Side-chain swaps in a minibinder against a UPF0033 domain protein

The starting design was a 94-residue minibinder set against a UPF0033 domain-containing protein from Gammaproteobacteria.

Target sequence: MEILDLRNLHCPMPILKTKQALQKMNEGEEITVVTTDPHSEIDFKAFLGKTSNQLMKFWVKDGEYFFIIKKING

Starting design: EEEEEEEEEEDEEEELDEEEIEEMLEIMEEQLDALKDEIEELGEEEALEEARRKIKRARRRKPDPKTVREIRRLYRNLMSKVLEKYEAEQAEED

In silico complex, binder last:
Amino acid sequence: MEILDLRNLHCPMPILKTKQALQKMNEGEEITVVTTDPHSEIDFKAFLGKTSNQLMKFWVKDGEYFFIIKKING
Amino acid sequence: EEEEEEEEEEDEEEELDEEEIEEMLEIMEEQLDALKDEIEELGEEEALEEARRKIKRARRRKPDPKTVREIRRLYRNLMSKVLEKYEAEQAEED
């Protein structure tokens, strides 16, 4: 499991960085993403809904948004 | 004469090459497509069309940084309105 720190990036940059990271991952691998942009929840839901990748967990803590994403080749 | 052509680096941490700029534009277009119904329910059809048109044009012609910045602003404005809608709906369930 790898942590991708995308705090202080504005949309759509967290999606861009996450997509780039997912392209380098193997099927079944998971990555944890951390953002601070409040648009992230909607941005990530729309992004993942268009892909085969799976949102395994989402939570918010102290203004930080956390996503655990599983790489699924589609 | 106002020559406000000084390029301020609003996204100074960002060093996108041409390939990454194209990918970002594609992402924004796909995200707007995914949220089209919600944006239209908000009455923002004109803003959606403007953003989509600018993105399509920018994807055909290598955009300068000012154009990319404008597109991102339009995109974020639309996302903010969708977010406000979601937050309002969740609050009403209280």

All structures and outcomes described here were predicted by a model and remain unverified by experiment.

The binder lay against the target mainly through its second and fourth helices. On helix 2, Met24, Ile27 and Met28 covered a nonpolar patch at target Pro12, Ile15 and Leu16, while Gln31, Ala34 and Leu35 met the target helix carrying Ile42 through Lys50. Helix 4 ran past the target's His10 loop and on to its His39, Ile42 and Asp43. Each variant was made from, and compared with, the best design so far, called the parent sequence.

With E13K, Q31L and Y86M, predicted affinity was essentially unaltered. Binder Leu31 stayed against target Ala46 and Phe47 but gave up the glutamine's hydrogen bonds. Met86, on helix 4, gained contact with target Ile42, perhaps offsetting that loss, while position 13 on helix 1 still had no steady partner. The swaps were not kept.

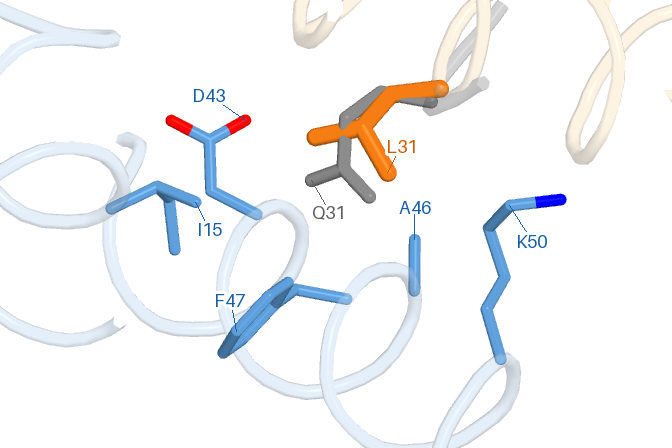
Q31L is shown with the old side chain in gray, the new one in orange, and target residues including Asp43, Ala46 and Phe47 in blue. The close-ups each come from a single predicted structure, whose polar contacts are dashed; the text goes by what most predictions agree on, which may be fewer bonds.

Grafting Q31N and V82L onto the parent sequence improved its modelled grip. Binder Asn31 kept the hydrogen bonds to target Asp43 and the backbone of Asp43 and Phe47, and Leu82 on helix 4 still met target Ile42. A shorter amide may make the same bonds with less loss of flexibility, though neither swap was tested alone. Binder Glu26 also gained a salt bridge to target Lys19. This variant became the parent sequence.

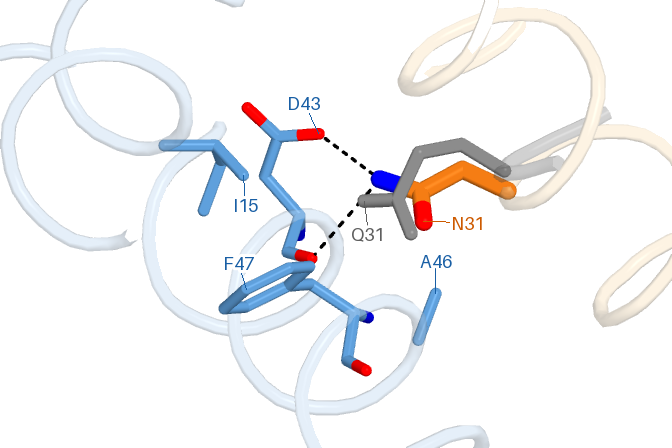
Q31N is shown beside target Ile15, Asp43, Ala46 and Phe47.

The computed affinity of the E9A, E13I and M24L variant came out ahead. Where binder Met24 had met only target Pro12, leucine also reached Met13 and Leu16, suggesting that its branched shape suited this patch. Ala9 and Ile13 on helix 1 had little or no contact, but their neighbor Glu12 gained hydrogen bonding to target His10. All three swaps were carried forward.

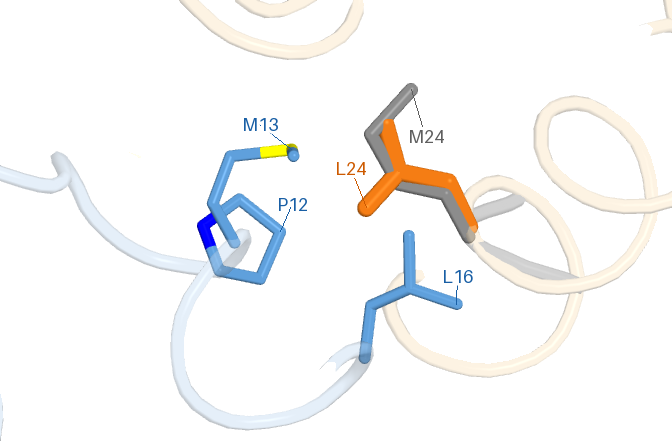
M24L is shown with target Pro12, Met13 and Leu16.

The variant carrying E12F, I27N and S80M was judged far worse in predicted binding and was dropped. The model could not place it reliably. In the parent sequence, Glu12 and Ser80 hydrogen-bonded to target His10 and His39, and Ile27 lay on target Ile15, Leu16 and Lys19. Making polar sites greasy and a greasy site polar could each have contributed.

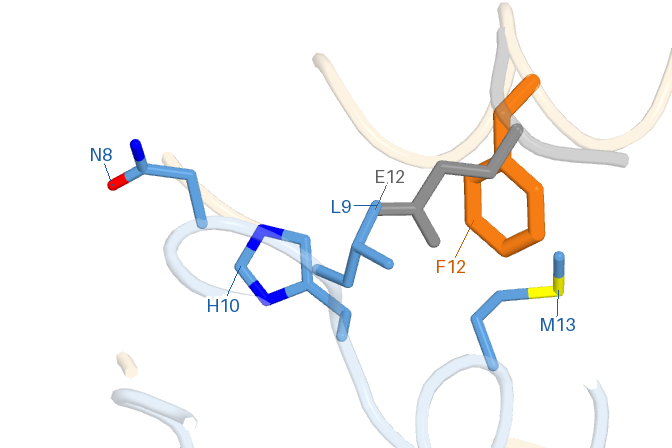
E12F is shown with target Asn8, Leu9, His10 and Met13.

When M28R and L35V were tried, binding dropped sharply, per the model, which again found no dependable placement. Binder Met28 had rested on target Pro12, and Leu35 on target Ala46. Arginine probably brought a poorly solvated charge to a nonpolar surface, and valine may have lacked reach. The parent sequence stood.

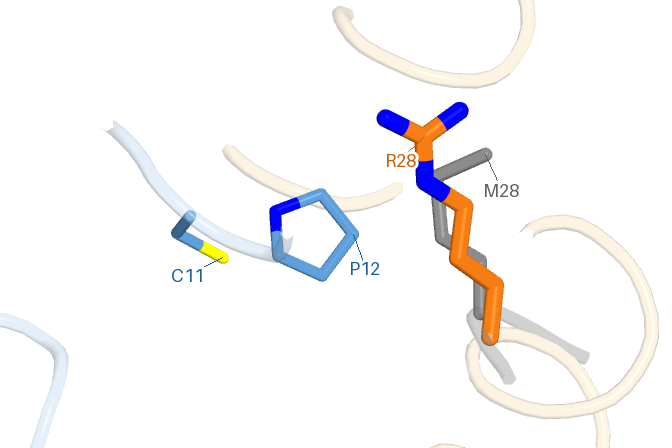
M28R is shown with target Cys11 and Pro12.

Expected affinity after E30D and A34S was about unchanged. Both helix 2 positions touched target Lys50 before and after, suggesting that this flexible lysine could accommodate small polar neighbors. A new hydrogen bond from binder Glu23 to target Gln23 brought no evident gain, and neither swap was retained.

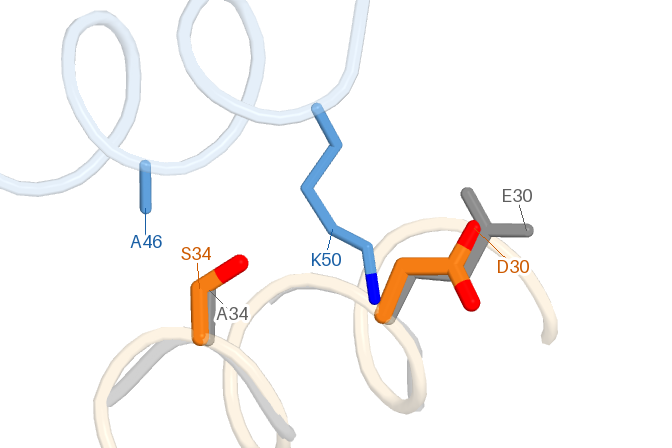
A34S and E30D are shown near target Ala46 and Lys50.

With E26R and M79K, predicted affinity was compromised. Binder Arg26 replaced the salt bridge to target Lys19 with a likely repulsion between positive charges. Lys79, on helix 4, kept contact with target His39 and formed a salt bridge to target Asp43, but binder Asn31 lost its bond to that side chain. The new pairing may have competed with the old, and the variant was set aside.

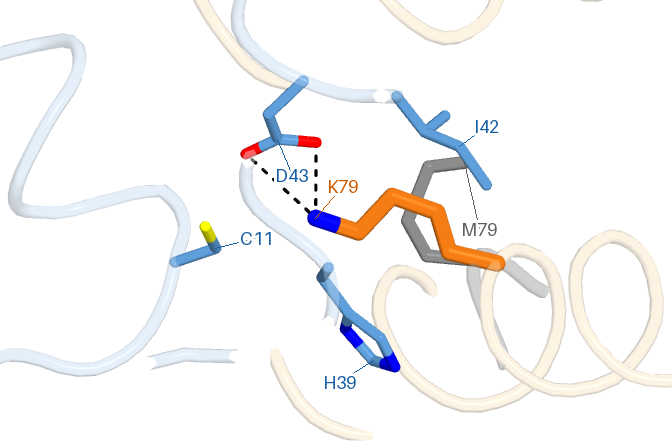
M79K is shown among target Cys11, His39, Ile42 and Asp43.

Adding E8Q, L24D and E30K to the parent sequence greatly loosened its modelled grip, leaving no trustworthy bound structure. Binder Glu8 had only grazed target His10, so the other swaps were the likelier causes. Aspartate would put a charge where binder Leu24 had covered the nonpolar patch, and binder Lys30 would face a like charge in target Lys50. None was kept.

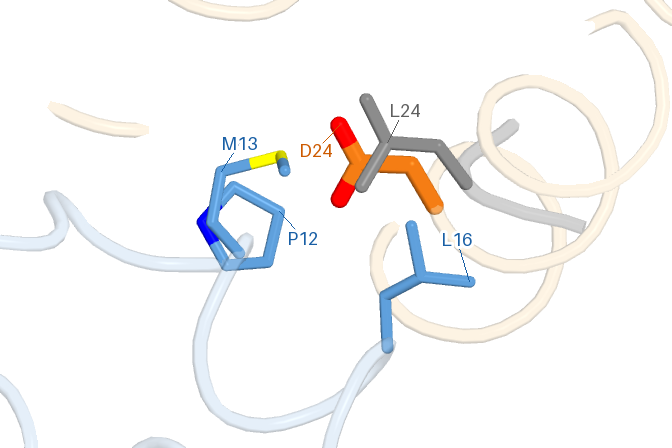
L24D is shown laid onto the parent sequence's pose, beside target Pro12, Met13 and Leu16.

The computed affinity of the E20Y, L83A and Y86D variant came out far behind, and it was discarded. Tyr20, on helix 2, leaned on target Gln20 without the glutamate's hydrogen bond. On helix 4, Leu83 had covered target Pro38 and Ile42, and Tyr86 had by now settled on that isoleucine too. Their short replacements scarcely reached it, probably leaving nonpolar surface exposed.

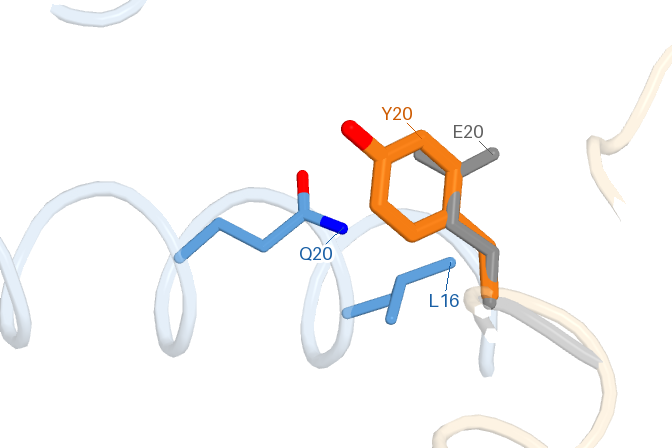
E20Y is shown next to target Leu16 and Gln20.

The variant with E12L, D33N and L82F was judged worse in predicted binding and was not adopted. Binder Glu12 had touched target Leu9, His10 and Met13, hydrogen-bonding to the histidine's backbone and side chain. Leucine, unable to form those bonds, met only the methionine. This seemed the likeliest cost, since binder Phe82 still contacted target Ile42 and position 33 lost only a faint touch on target Lys50.

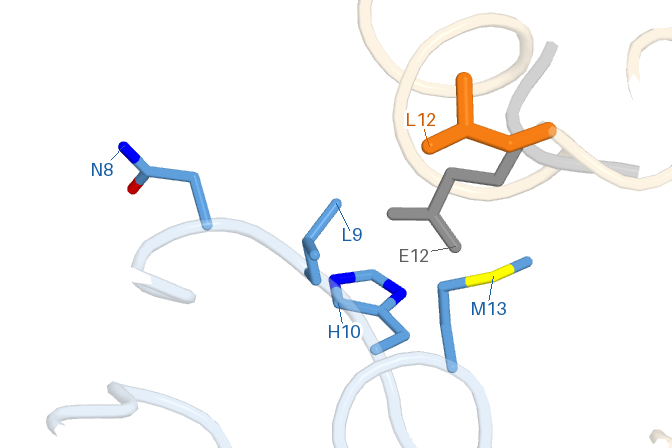
E12L is shown beside target Asn8, Leu9, His10 and Met13.

When E29L, E30N and Y86K were tried, binding rose, per the model. Binder Lys86 traded the tyrosine's contact with target Ile42 for a salt bridge to target Glu41, which plausibly outweighed the nearby positive charge of target Lys45. On helix 2, position 29 remained without a steady partner and Asn30 still touched target Lys50. The three swaps entered the parent sequence together.

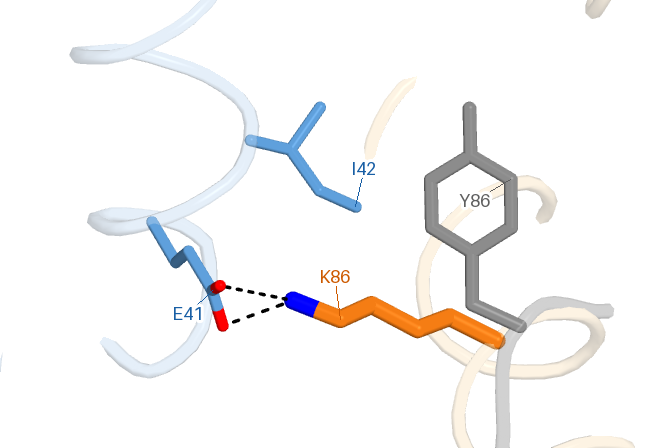
Y86K is shown with target Glu41 and Ile42.

Expected affinity after L16G, L35K and R76F was greatly reduced. Glycine in the binder's loop gave up target Met13 and Leu16, and binder Lys35 lost target Ile42. On helix 4, Phe76 lay against target Cys11 and His39 but could not reproduce the arginine's hydrogen bond to the cysteine backbone or its salt bridge to target Asp37. Any of these losses could have mattered, and the parent sequence stood.

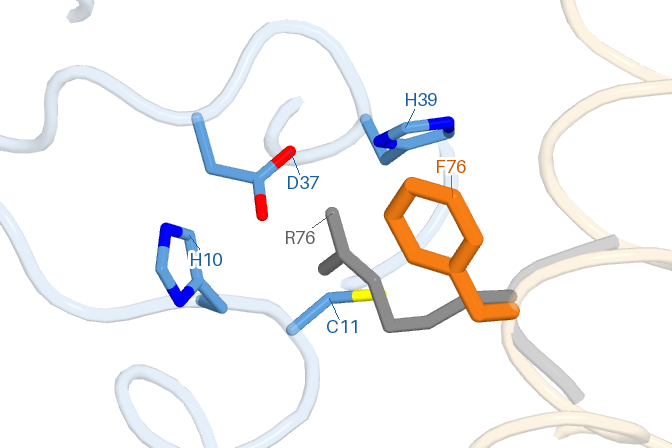
R76F is shown among target His10, Cys11, Asp37 and His39.

With D33E and M79L, predicted affinity was about the same. Binder Leu79 kept the methionine's contact with target His39 and also touched target Asp43, while binder Glu33 had no steady partner. One nonpolar side chain apparently served as well as the other at position 79. Neither swap was carried forward.

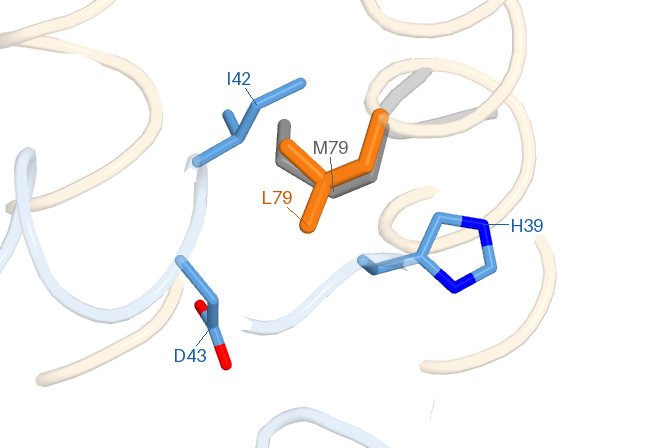
M79L is shown with target His39, Ile42 and Asp43.

Grafting E12D, R72A and K86L onto the parent sequence loosened its modelled grip. Binder Asp12 kept the charge but lost the bonds to target His10, suggesting that length mattered there. Ala72, on helix 4, lost the arginine's bond to the backbone of the same histidine, and binder Leu86 exchanged its salt bridge for contact with target Ile42. Each swap removed a polar link, so the cause could not be narrowed. None was kept.

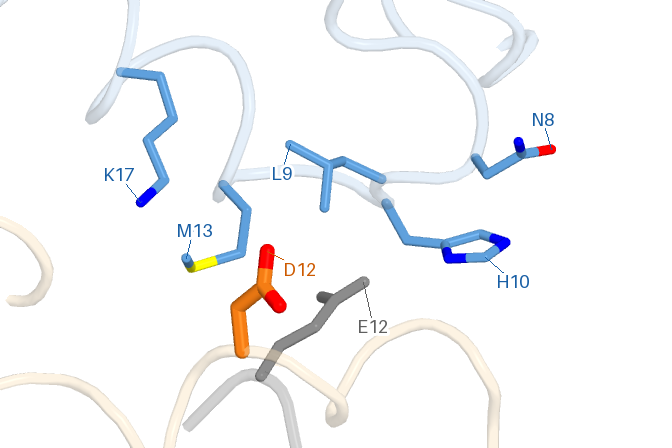
E12D is shown near target Leu9, His10, Met13 and Lys17.

The computed affinity of the N31Q, L35V and K86E variant came out far behind, and it was dropped. Binder Gln31 kept its bonds to the target backbone but not to the Asp43 side chain. Binder Val35 lost target Ile42 and only brushed Ala46. Reversing the charge at binder position 86 removed the salt bridge to target Glu41 and may have added repulsion.

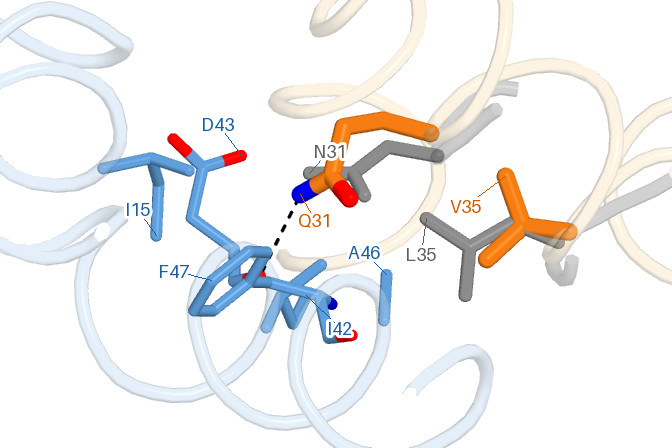
N31Q and L35V are shown with target Ile42, Asp43, Ala46 and Phe47.

The variant with A9T, L35Y and R76Q was judged worse in predicted binding. Binder Tyr35 kept the leucine's contacts and added a hydrogen bond to the backbone of target Ile42. Binder Gln76 still bonded to the backbone of target Cys11 but, being neutral, lost the salt bridge to target Asp37. On helix 1, Thr9 had no steady contact and Glu12 lost its bond to the side chain of target His10. The losses apparently outweighed the gain, and the parent sequence stood.

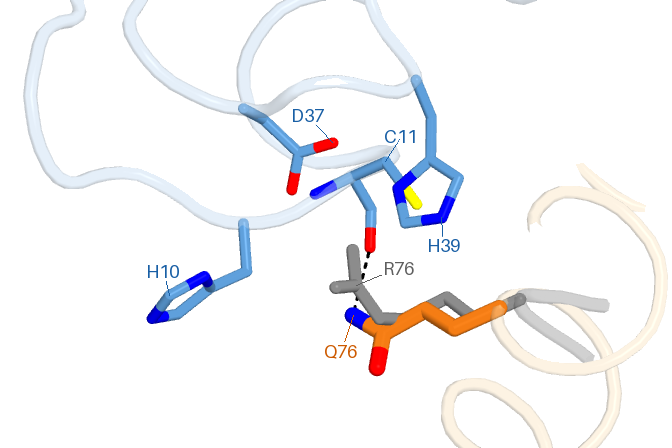
R76Q is shown beside target His10, Cys11, Asp37 and His39.

When L16H, A34I and Y75M were tried, binding fell steeply, per the model. Binder Ile34 reached target Ala46 as well as Lys50, but binder His16 let go of target Met13 and Leu16. On helix 4, Met75 kept neither the tyrosine's contact with target Pro12 nor its hydrogen bond to target Asp43, and binder Asn31 lost its bonds to the target backbone. The added packing probably could not repay so much, and the variant was set aside.

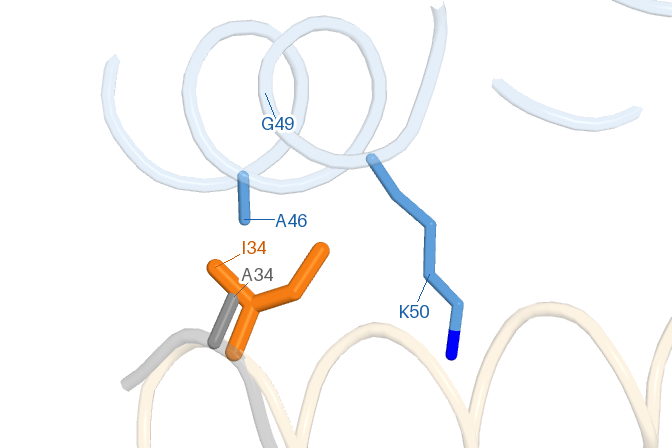
A34I is shown with target Ala46, Gly49 and Lys50.

The best design overall carried E9A, E13I, M24L, E29L, E30N, Q31N, V82L and Y86K. It was predicted to bind far better than the starting design, with a confidently modelled interface.

Final design: EEEEEEEEAEDEIEELDEEEIEELLEIMLNNLDALKDEIEELGEEEALEEARRKIKRARRRKPDPKTVREIRRLYRNLMSKLLEKKEAEQAEED

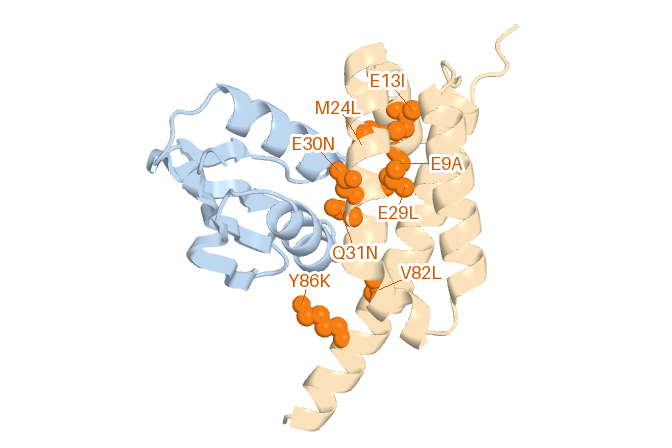
The final complex is shown with the target in pale blue, the binder in pale orange, and side chains that differ from the start as orange spheres.

Because swaps always came in groups, the preferences of single positions remained inferences. The predictions favored nonpolar cover of two target patches: binder Leu16, Leu24, Ile27 and Met28 over target Pro12, Met13, Ile15 and Leu16, and binder Leu35, Leu82 and Leu83 around target Ile42.

They also favored polar side chains of suitable reach: binder Glu12 and Arg72 for target His10, binder Asn31 and Tyr75 for target Asp43, and binder Ser80 for target His39. Salt bridges joined binder Glu26, Arg76 and Lys86 to target Lys19, Asp37 and Glu41, respectively. Binder positions 30, 33, 34 and 79 tolerated conservative swaps. The predictions disfavored variants that shrank or charged the nonpolar cover, stripped the bonds to the target's His10 loop, or turned a salt bridge into a pair of like charges.